# Editing a minibinder against a DUF4375 domain-containing protein

The site on this DUF4375 domain-containing protein posed a problem of mixed chemistry. A loop tryptophan and a helical patch of methionine, phenylalanine and isoleucine lay among arginine, lysine and acidic side chains. Covering such a surface means burying nonpolar groups while leaving the nearby charges with either water or a partner.

Target sequence: MENSSPAEKFFNNYNPSMEDQICFAWNGKHAESFEDSNMLFRREVCEIFKTEKNKASIELIAALYKAETLFAYEAWGVNRVVSELAQEMLERGGSAYLVTYAKGIRGMDVFIESARIKLSQGRYKELLSYCQSKFDNGGDEDLIADAWDMLIKRFTGLAGLA

Starting binder, 73 residues: SLPGLDEAADIASQGGATTVALKVEKLRKIFEANSPALEPLKDVNFDAVKTEADVEKLMIAQMKALADYQANN

This is the structural model for those sequences.
Amino acid sequence: MENSSPAEKFFNNYNPSMEDQICFAWNGKHAESFEDSNMLFRREVCEIFKTEKNKASIELIAALYKAETLFAYEAWGVNRVVSELAQEMLERGGSAYLVTYAKGIRGMDVFIESARIKLSQGRYKELLSYCQSKFDNGGDEDLIADAWDMLIKRFTGLAGLA
Amino acid sequence: SLPGLDEAADIASQGGATTVALKVEKLRKIFEANSPALEPLKDVNFDAVKTEADVEKLMIAQMKALADYQANN
């Protein structure tokens, strides 16, 4: 019970200065030579997240989401934990994490998998209001107007499922 | 909702599509799984998609059509 794994210790003690141990650490090679030196450890941390979601700091959740979506973009394949990360990130963190979410869904695999998230209706209303404001202003330095419009469509659809 | 979400998600979880040809094949499979939502793209010639730029355009078009469908259904 008391002998925590390195991944459990990392999970329980995470702060942003530790991000380099879980970031997408790609060797720049393709196909059979493709390698992400942090992938295995990051995936161990993700397995802990799946069973202890409420204990994960929001900073850890966002860092795991960012790393796994960068992986998915380059590998053209997504780890299913991405939807659980996105769901916790947006439900707990709200509109502050919309840019992080949006950058992750720029690839088709994450775009599809992240359609599986379910948020509270209150959160959908907040996210939609925020996206609408950004779209009405013609986008911002983080995302172009078309990206904000896509988020409006995404959350409109997800909210209607409730 | 997206009409082939579970099947499309299974396709999305498969890695290794790192050549243009493999990327096009993955996008074709996602198209087939979601064909009601992707009706506006029914006339796309997947065999004409030859470059990374072509893949990007097709991917963006598919995402926009899926988002439109999701927002209206």
């Amino acid at each position: 019970m008391e002998n925590s794994s390195p991944a459990e210790k990392f999970f329980n003690n995470y702060n942003p200065s530790m991000e380099d141990q879980i970031c997408f650490a790609w060797n720049g090679k393709h196909a059979e030579s493709f390698e992400d030196s942090n992938m295995l450890f990051r995936r161990e941390v993700c397995e802990i997240f799946k069973t202890e979601k409420n204990k994960a700091s929001i900073e850890l959740i966002a860092a795991l989401y960012k790393a796994e979506t960068l992986f998915a973009y380059e590998a053209w394949g997504v780890n299913r934990v991405v939807s659980e990360l996105a769901q916790e990130m947006l439900e707990r963190g709200g509109s502050a994490y919309l840019v992080t979410y949006a950058k992750g869904i720029r690839g088709m695999d994450v775009f599809i998998e992240s359609a599986r998230i379910k948020l509270s209706q209150g959160r959908y209303k907040e996210l939609l209001s925020y996206c609408q404001s950004k779209f009405d202003n013609g986008g911002d330095e983080d995302l172009i107007a078309d990206a904000w419009d896509m988020l409006i469509k995404r959350f409109t659809g997800l909210a209607g499922l409730a | 909702s997206l009409p082939g979400l579970d099947e499309a998600a299974d396709i999305a979880s498969q890695g290794g599509a790192t050549t243009v040809a493999l990327k096009v094949e993955k996008l074709r499979k996602i198209f087939e799984a979601n064909s009601p939502a992707l009706e506006p793209l029914k006339d796309v010639n997947f065999d004409a998609v030859k470059t990374e730029a072509d893949v990007e355009k097709l991917m963006i078009a598919q995402m926009k059509a899926l988002a439109d469908y999701q927002a209206n259904n």

Every structure here was computed and every binding outcome inferred from those structures, with nothing measured.

In the starting model, binder helix 1 lay against target I112 and formed salt bridges with target R80 and R116. Helix 2 met target W76, M108 and D109, and helix 3 ran from target W76 past M108 and F111 to K153 and R154. In each round, a script applied edits to the template, meaning the best design so far. Edited positions always belong to the binder.

## Round 1: Q14G+M63F+Q70Y

With Q14G+M63F+Q70Y in place, the binder was predicted to underperform the template by a wide margin. Binder M63 had rested against target R106, M108 and F111, Q70 had hydrogen-bonded to target R154, and Q14 had only grazed the target's W76 loop. The variant could not be placed reliably, so its contacts were unknown. A rigid ring may have fitted poorly where flexible methionine sat, but no edit could be singled out.

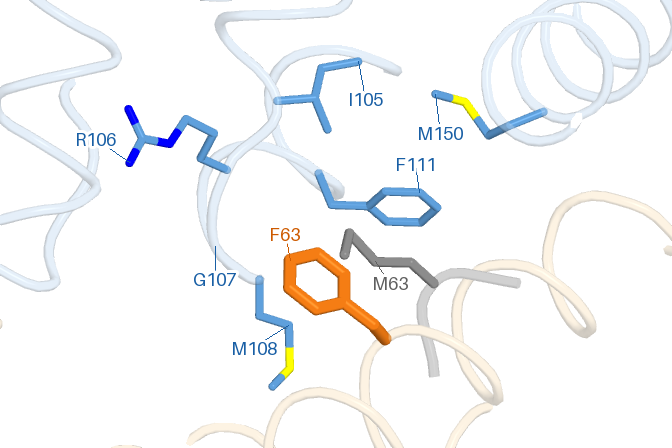
Binder M63F near target R106, M108 and F111, with the old side chain in gray, the new one in orange and target residues in blue. Only one of the repeated predictions is pictured each time, with dashes for its possible hydrogen bonds; the text goes by what most predictions agree on, which may be fewer bonds.

## Round 2: A8D+K26E+L27M

The A8D+K26E+L27M variant was expected to bind far less strongly. Binder K26 had formed a salt bridge with target D109 and a hydrogen bond to the backbone of target W76. Binder A8 had touched target I112, and L27 had met target W76 and M108. No dependable binding arrangement emerged. Reversing the charge opposite D109 and putting a carboxylate against isoleucine were both plausible causes.

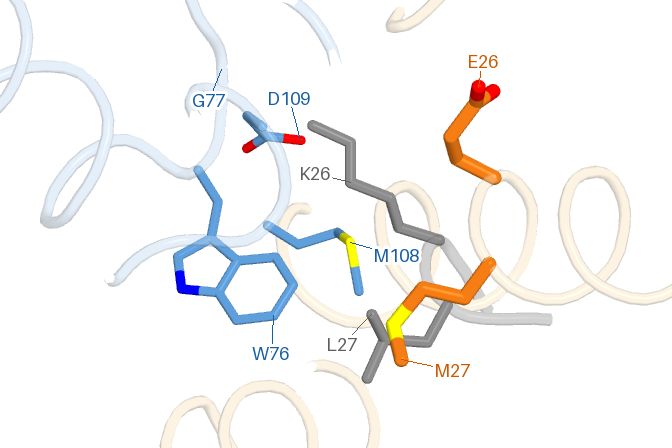
Binder K26E+L27M near target W76, M108 and D109, with the variant laid onto the earlier design's pose.

## Round 3: L5Q+A12F+M63Q

Introduced into this binder, L5Q+A12F+M63Q was a setback for predicted binding. Binder L5 and A12 had both covered target I112, and A12 had shared a backbone hydrogen bond with target V78. Neither Q5 nor F12 held a lasting contact. Binder Q63 stayed against target M108 and F111 and hydrogen-bonded to the R106 backbone, so the damage may have come mainly from helix 1. The starting design remained the template.

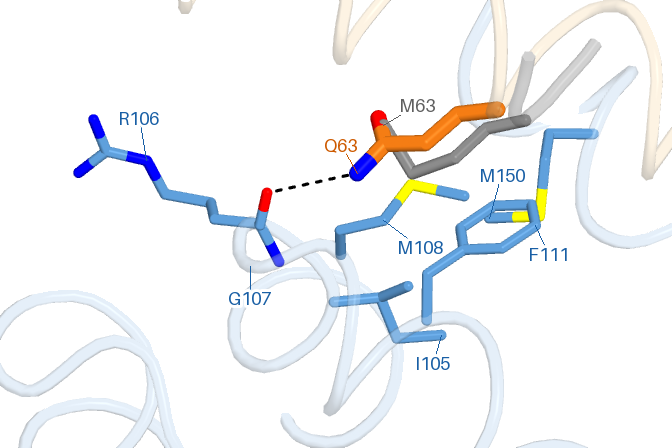
Binder M63Q with target R106, M108 and F111.

## Round 4: M59K

The M59K edit enhanced predicted affinity for the target, and the variant became the template. Binder M59 had lain against target W76, G107 and M108. K59 kept the M108 contact and donated a hydrogen bond to the backbone of target R106. Lysine suits such a border because its hydrocarbon stem can cover nonpolar surface while its amine reaches a carbonyl, although this did not establish the bond as the source of the gain.

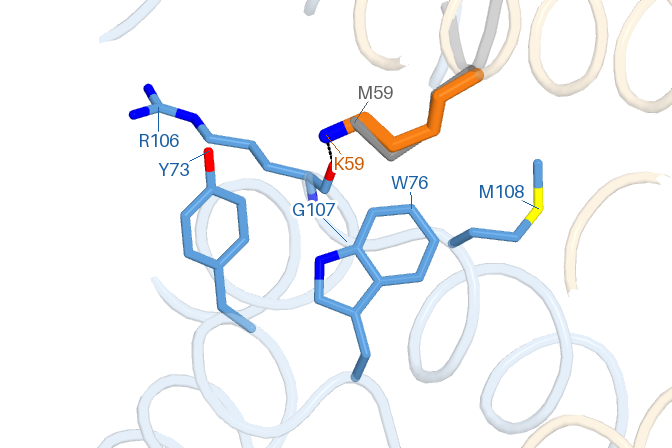
Binder M59K with target W76, R106, G107 and M108.

## Round 5: N34M+Q62M+Y69W

With N34M+Q62M+Y69W added, the binder was predicted to outbind the template, and all three edits were carried forward alongside M59K. Binder N34 had only brushed target I112, whereas M34 settled against it, as did binder I30. M62 met target M108 as Q62 had, now with a nonpolar side chain. Neither tyrosine nor tryptophan at binder position 69 engaged the target consistently. Better coverage of the hydrophobic patch was a likely explanation, though the edits were not tested separately.

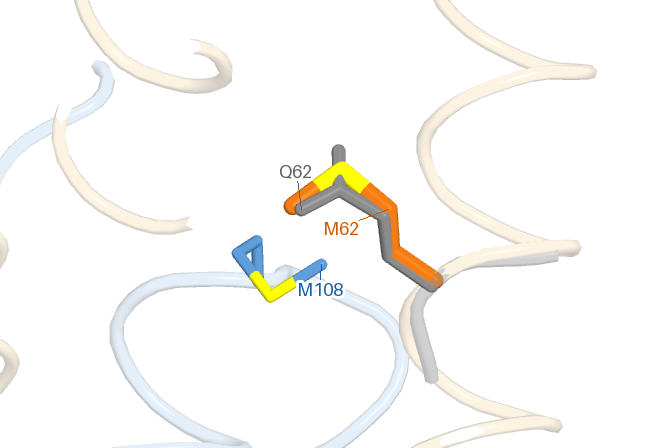
Binder Q62M beside target M108.

## Round 6: A9S

The A9S variant was expected to bind about as strongly as the template and was not kept. Binder A9 had sat at the fringe of target R80, I112, E113 and R116. The serine hydrogen-bonded to R80 and E113 and leaned on R116. These bonds may have merely replaced ones that the same groups made with water.

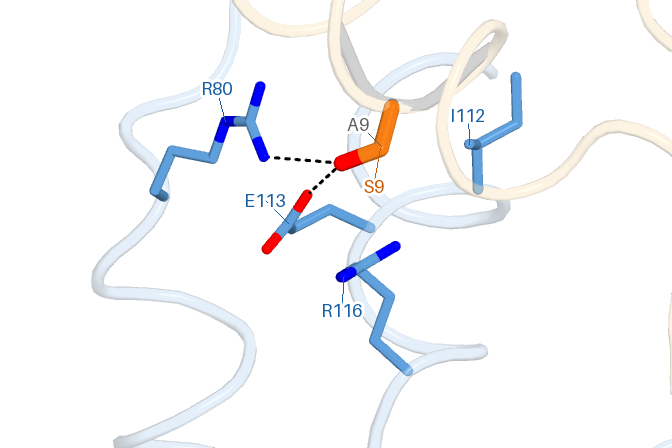
Binder A9S among target R80, I112, E113 and R116.

## Round 7: L27H

Introduced into the template, L27H was a neutral change for modelled binding and was set aside. Binder L27 had spanned target W76 and M108, while histidine held only W76. Elsewhere, binder M34 left target I112 and binder A67 reached target M150. The position appeared to tolerate a more polar ring beside the tryptophan.

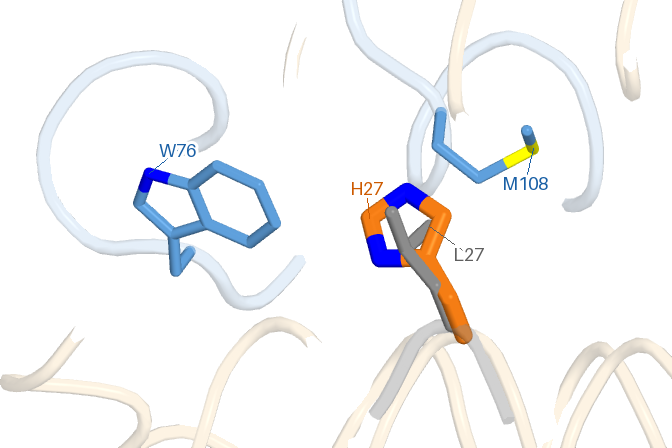
Binder L27H beside target W76 and M108.

## Round 8: D6Q+L27M+M63W

The D6Q+L27M+M63W edits sharply reduced predicted affinity. Binder Q6 lost the salt bridge from D6 to target R116, while M27 kept the leucine's partners. W63 hydrogen-bonded to the backbone of target I105 and R106 but gave up target M108. Binder K59 also lost its hold on R106 and M108, and binder A12 left target I112. The bulky indole may have displaced its neighbours at a cost that its new bonds could not repay.

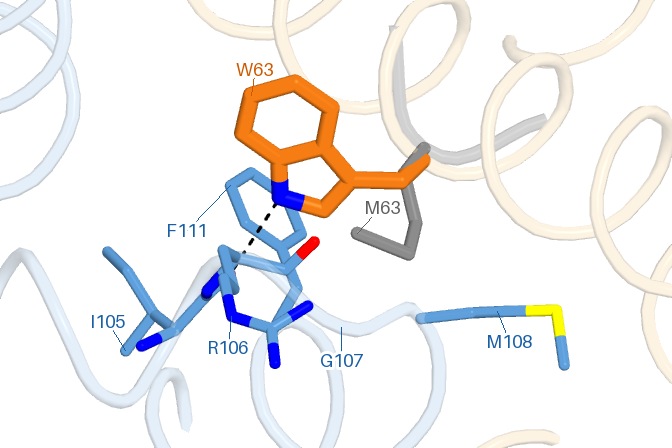
Binder M63W near target I105, R106, M108 and F111, with the old binder laid onto the new pose.

## Round 9: L2F+D6G+A67S

With L2F+D6G+A67S in place, the binder roughly matched the template in the predictions, and the template stood. Binder F2 rested on target A115, which L2 had scarcely reached. G6 gave up the salt bridge to target R116, and S67 held target K153 more loosely than alanine had. Either gains and losses cancelled, or these contacts mattered little.

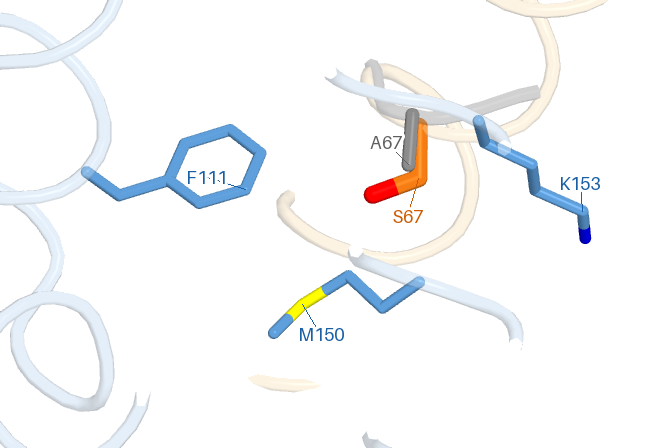
Binder A67S with target F111, M150 and K153.

## Round 10: A9D+K23R+F31M

The A9D+K23R+F31M variant was predicted to bind about as well as the template and was not adopted. Unlike alanine, binder D9 formed salt bridges with target R80 and R116, but it also sat near target E113, where repulsion may have offset the benefit. Binder R23 lay against target W76 as lysine had, and binder position 31 had no stable target partner before or after.

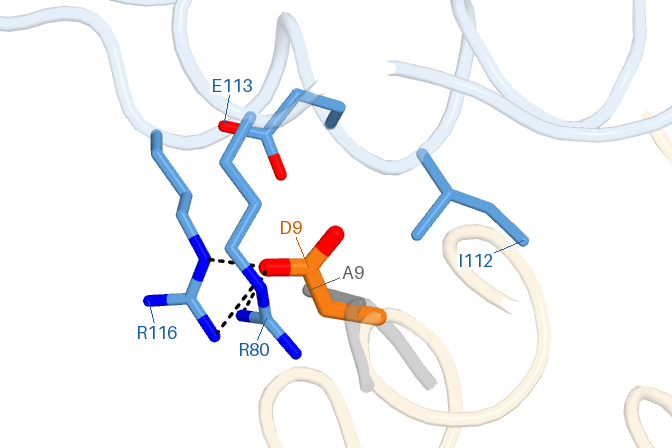
Binder A9D among target R80, I112, E113 and R116.

## Round 11: K59F

Placed in the template, K59F was a neutral change for predicted binding, so lysine stayed. Binder F59 lacked the hydrogen bond to target R106 but covered target W76, G107 and M108, while binder K26 and I30 gained contact with W76 and M108, respectively. Added packing may have compensated for the bond. However, the original methionine had the same partners as phenylalanine, so those contacts alone did not explain the preferences at this position.

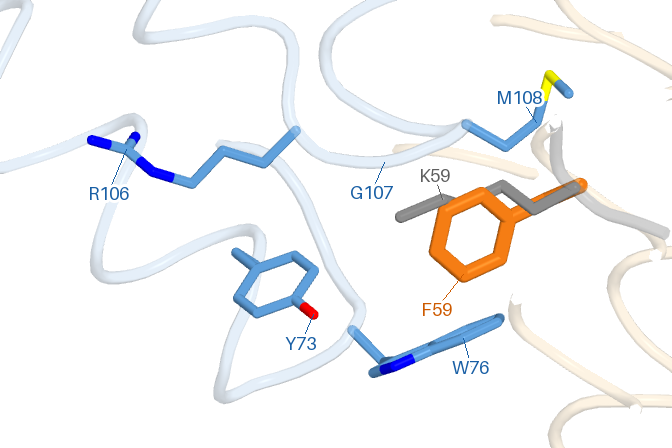
Binder K59F with target W76, R106, G107 and M108.

## Round 12: D10Y+M63L+Q70Y

The D10Y+M63L+Q70Y edits greatly lowered computed affinity. Binder Y10 lost the salt bridge to target R80, and L63 kept target M108 and F111 but not R106. Y70 spread across target K153, R154, G157 and L158, without glutamine's hydrogen bond to R154. Binder L5 and A12 also came away from target I112. The tyrosine's broader footprint apparently could not make up for these losses.

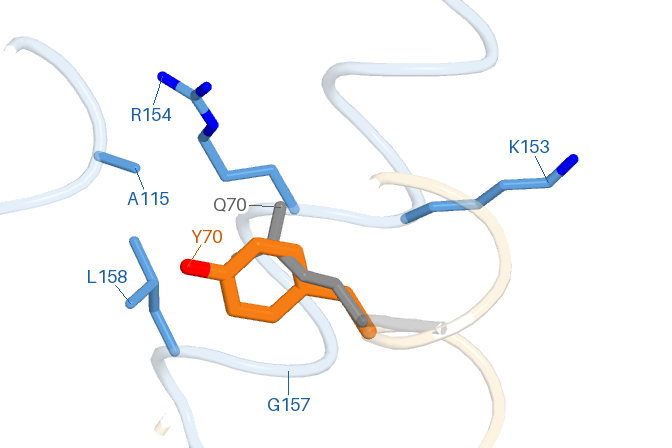
Binder Q70Y with target K153, R154, G157 and L158.

## Round 13: I30V

With I30V in place, the binder was modelled as roughly equal to the template, which was retained. Both side chains touched target I112. Valine is also branched and nonpolar, and being one carbon smaller seemed to cost it little.

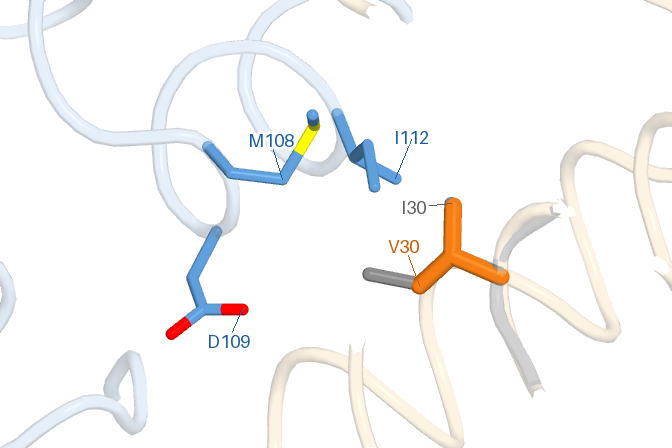
Binder I30V near target M108, D109 and I112.

## Round 14: A8E+D10E+Q70S

The A8E+D10E+Q70S variant was expected to bind less strongly. Binder E8 still touched target I112 but brought a negative charge close to target D109. E10 lost the salt bridge to target R80, and the short S70 no longer reached target R154. Binder G16 and A17 gained backbone hydrogen bonds with target A75, but L5 and A12 slipped off target I112. Repulsion and the lost contacts could each have contributed.

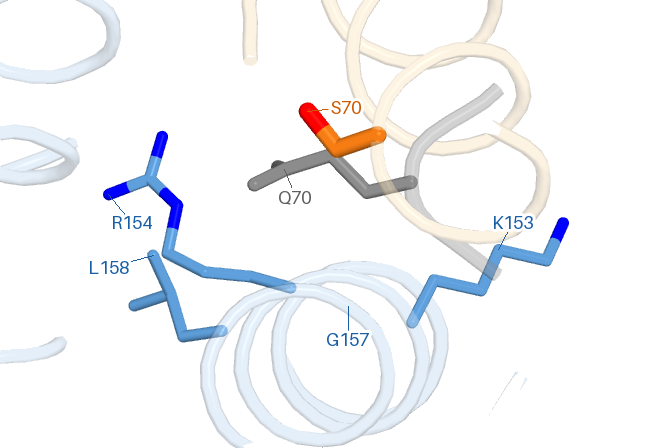
Binder Q70S with target K153, R154, G157 and L158.

## Round 15: Q14N

Introduced into this binder, Q14N made little difference to predicted binding and was left out. Both amides only skimmed target W76 and G77, so shortening this loop side chain probably disturbed little.

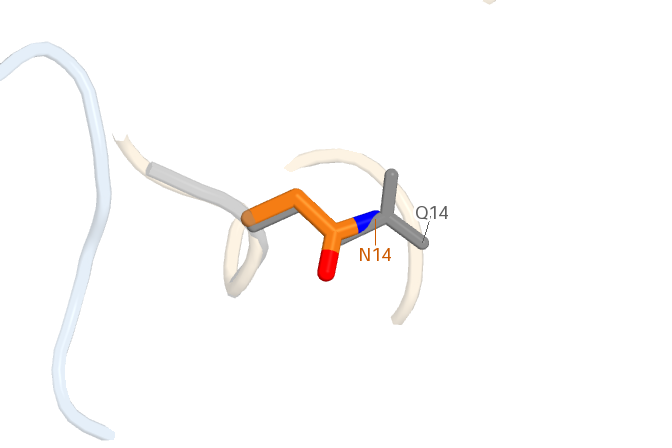
Binder Q14N, with no target residue close enough to be drawn.

## Round 16: A8E+K59Y+M62I

The A8E+K59Y+M62I edits cut predicted affinity severely. Binder Y59 covered target W76, G107 and M108 and hydrogen-bonded to the target backbone at R106 and M108, while I62 kept methionine's contact with M108. On helix 1, however, E8 sat near target D109 and E113, D10 lost its salt bridge to target R80, and A12 left target I112. As in round 14, an acid at binder position 8 was a plausible but unisolated cause.

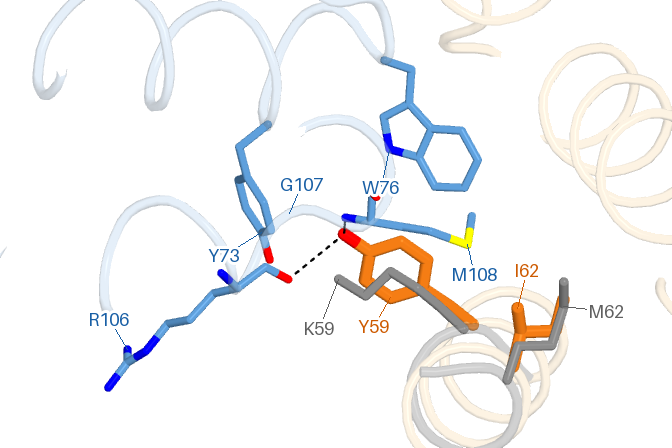
Binder K59Y+M62I with target W76, R106, G107 and M108.

## Round 17: D10E

With D10E alone, the binder was predicted to be about level with the template, and aspartate was kept. The longer acid preserved the salt bridge to target R80. This suggested that D10E by itself had not caused the setback in round 14.

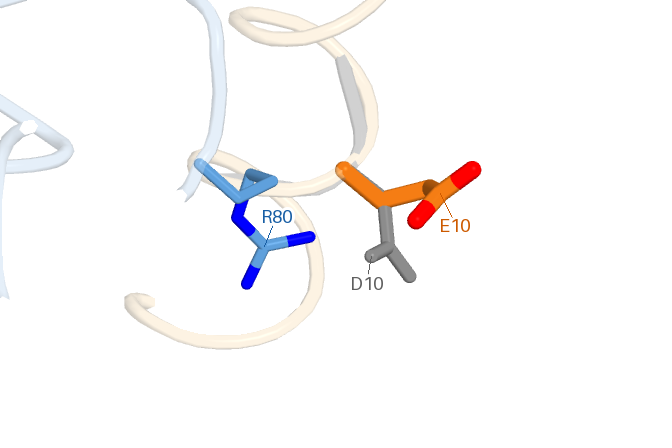
Binder D10E beside target R80.

## Round 18: L5T+Q14Y+A71K

The L5T+Q14Y+A71K variant was expected to bind much more weakly. Binder L5 had nestled against target I112, A115 and R116, and threonine exchanged that packing for hydrogen bonds to R116. Binder Y14 remained peripheral, while K71 touched target K153 as alanine had. Losing the leucine's nonpolar surface was a reasonable explanation, consistent with round 3, though placing lysine beside lysine may also have hurt.

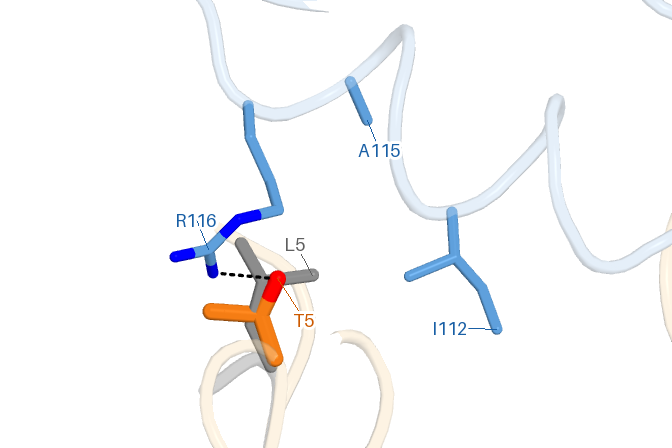
Binder L5T with target I112, A115 and R116.

## The resulting design: N34M+M59K+Q62M+Y69W

The best design combined the edits of rounds 4 and 5. It was predicted to bind far better than the starting binder, and its interface was modelled with confidence.

Final sequence: SLPGLDEAADIASQGGATTVALKVEKLRKIFEAMSPALEPLKDVNFDAVKTEADVEKLKIAMMKALADWQANN

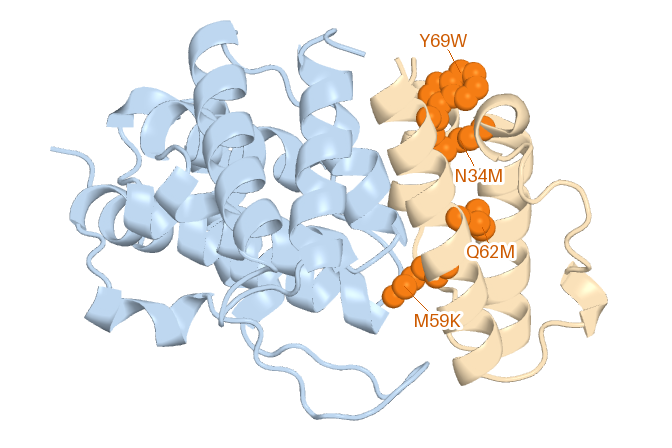
The whole final complex, with the target in pale blue, the binder in pale orange and the side chains of N34M+M59K+Q62M+Y69W as orange spheres.

## What this target wants from a binder

The predictions favored nonpolar coverage of target W76, M108, F111 and I112. Binder L5, the small A8 and A12, I30 and M34 surrounded I112. Binder L27, M62, M63 and L66 covered the M108 and F111 patch, while binder K23, L27 and V55 lay against W76. At binder position 59, lysine outperformed methionine, and phenylalanine did about as well as lysine.

Around this core, the favored design paired binder K26 with target D109, an acid at binder position 10 with target R80, and binder Q70 with target R154. Aspartate and glutamate both served at position 10. Extra polar bonds from binder position 9 brought no predicted gain, and Q14N, L27H and I30V were each tolerated.

The predictions disfavored variants with an acid at binder position 8 or 26, a polar residue in place of L5, or any tested replacement of M63 or Q70. Loss of the contact between binder A12 and target I112 also recurred among the poorer variants. All these warnings came from combined edits, so they marked likely sensitive positions without establishing the cost of each.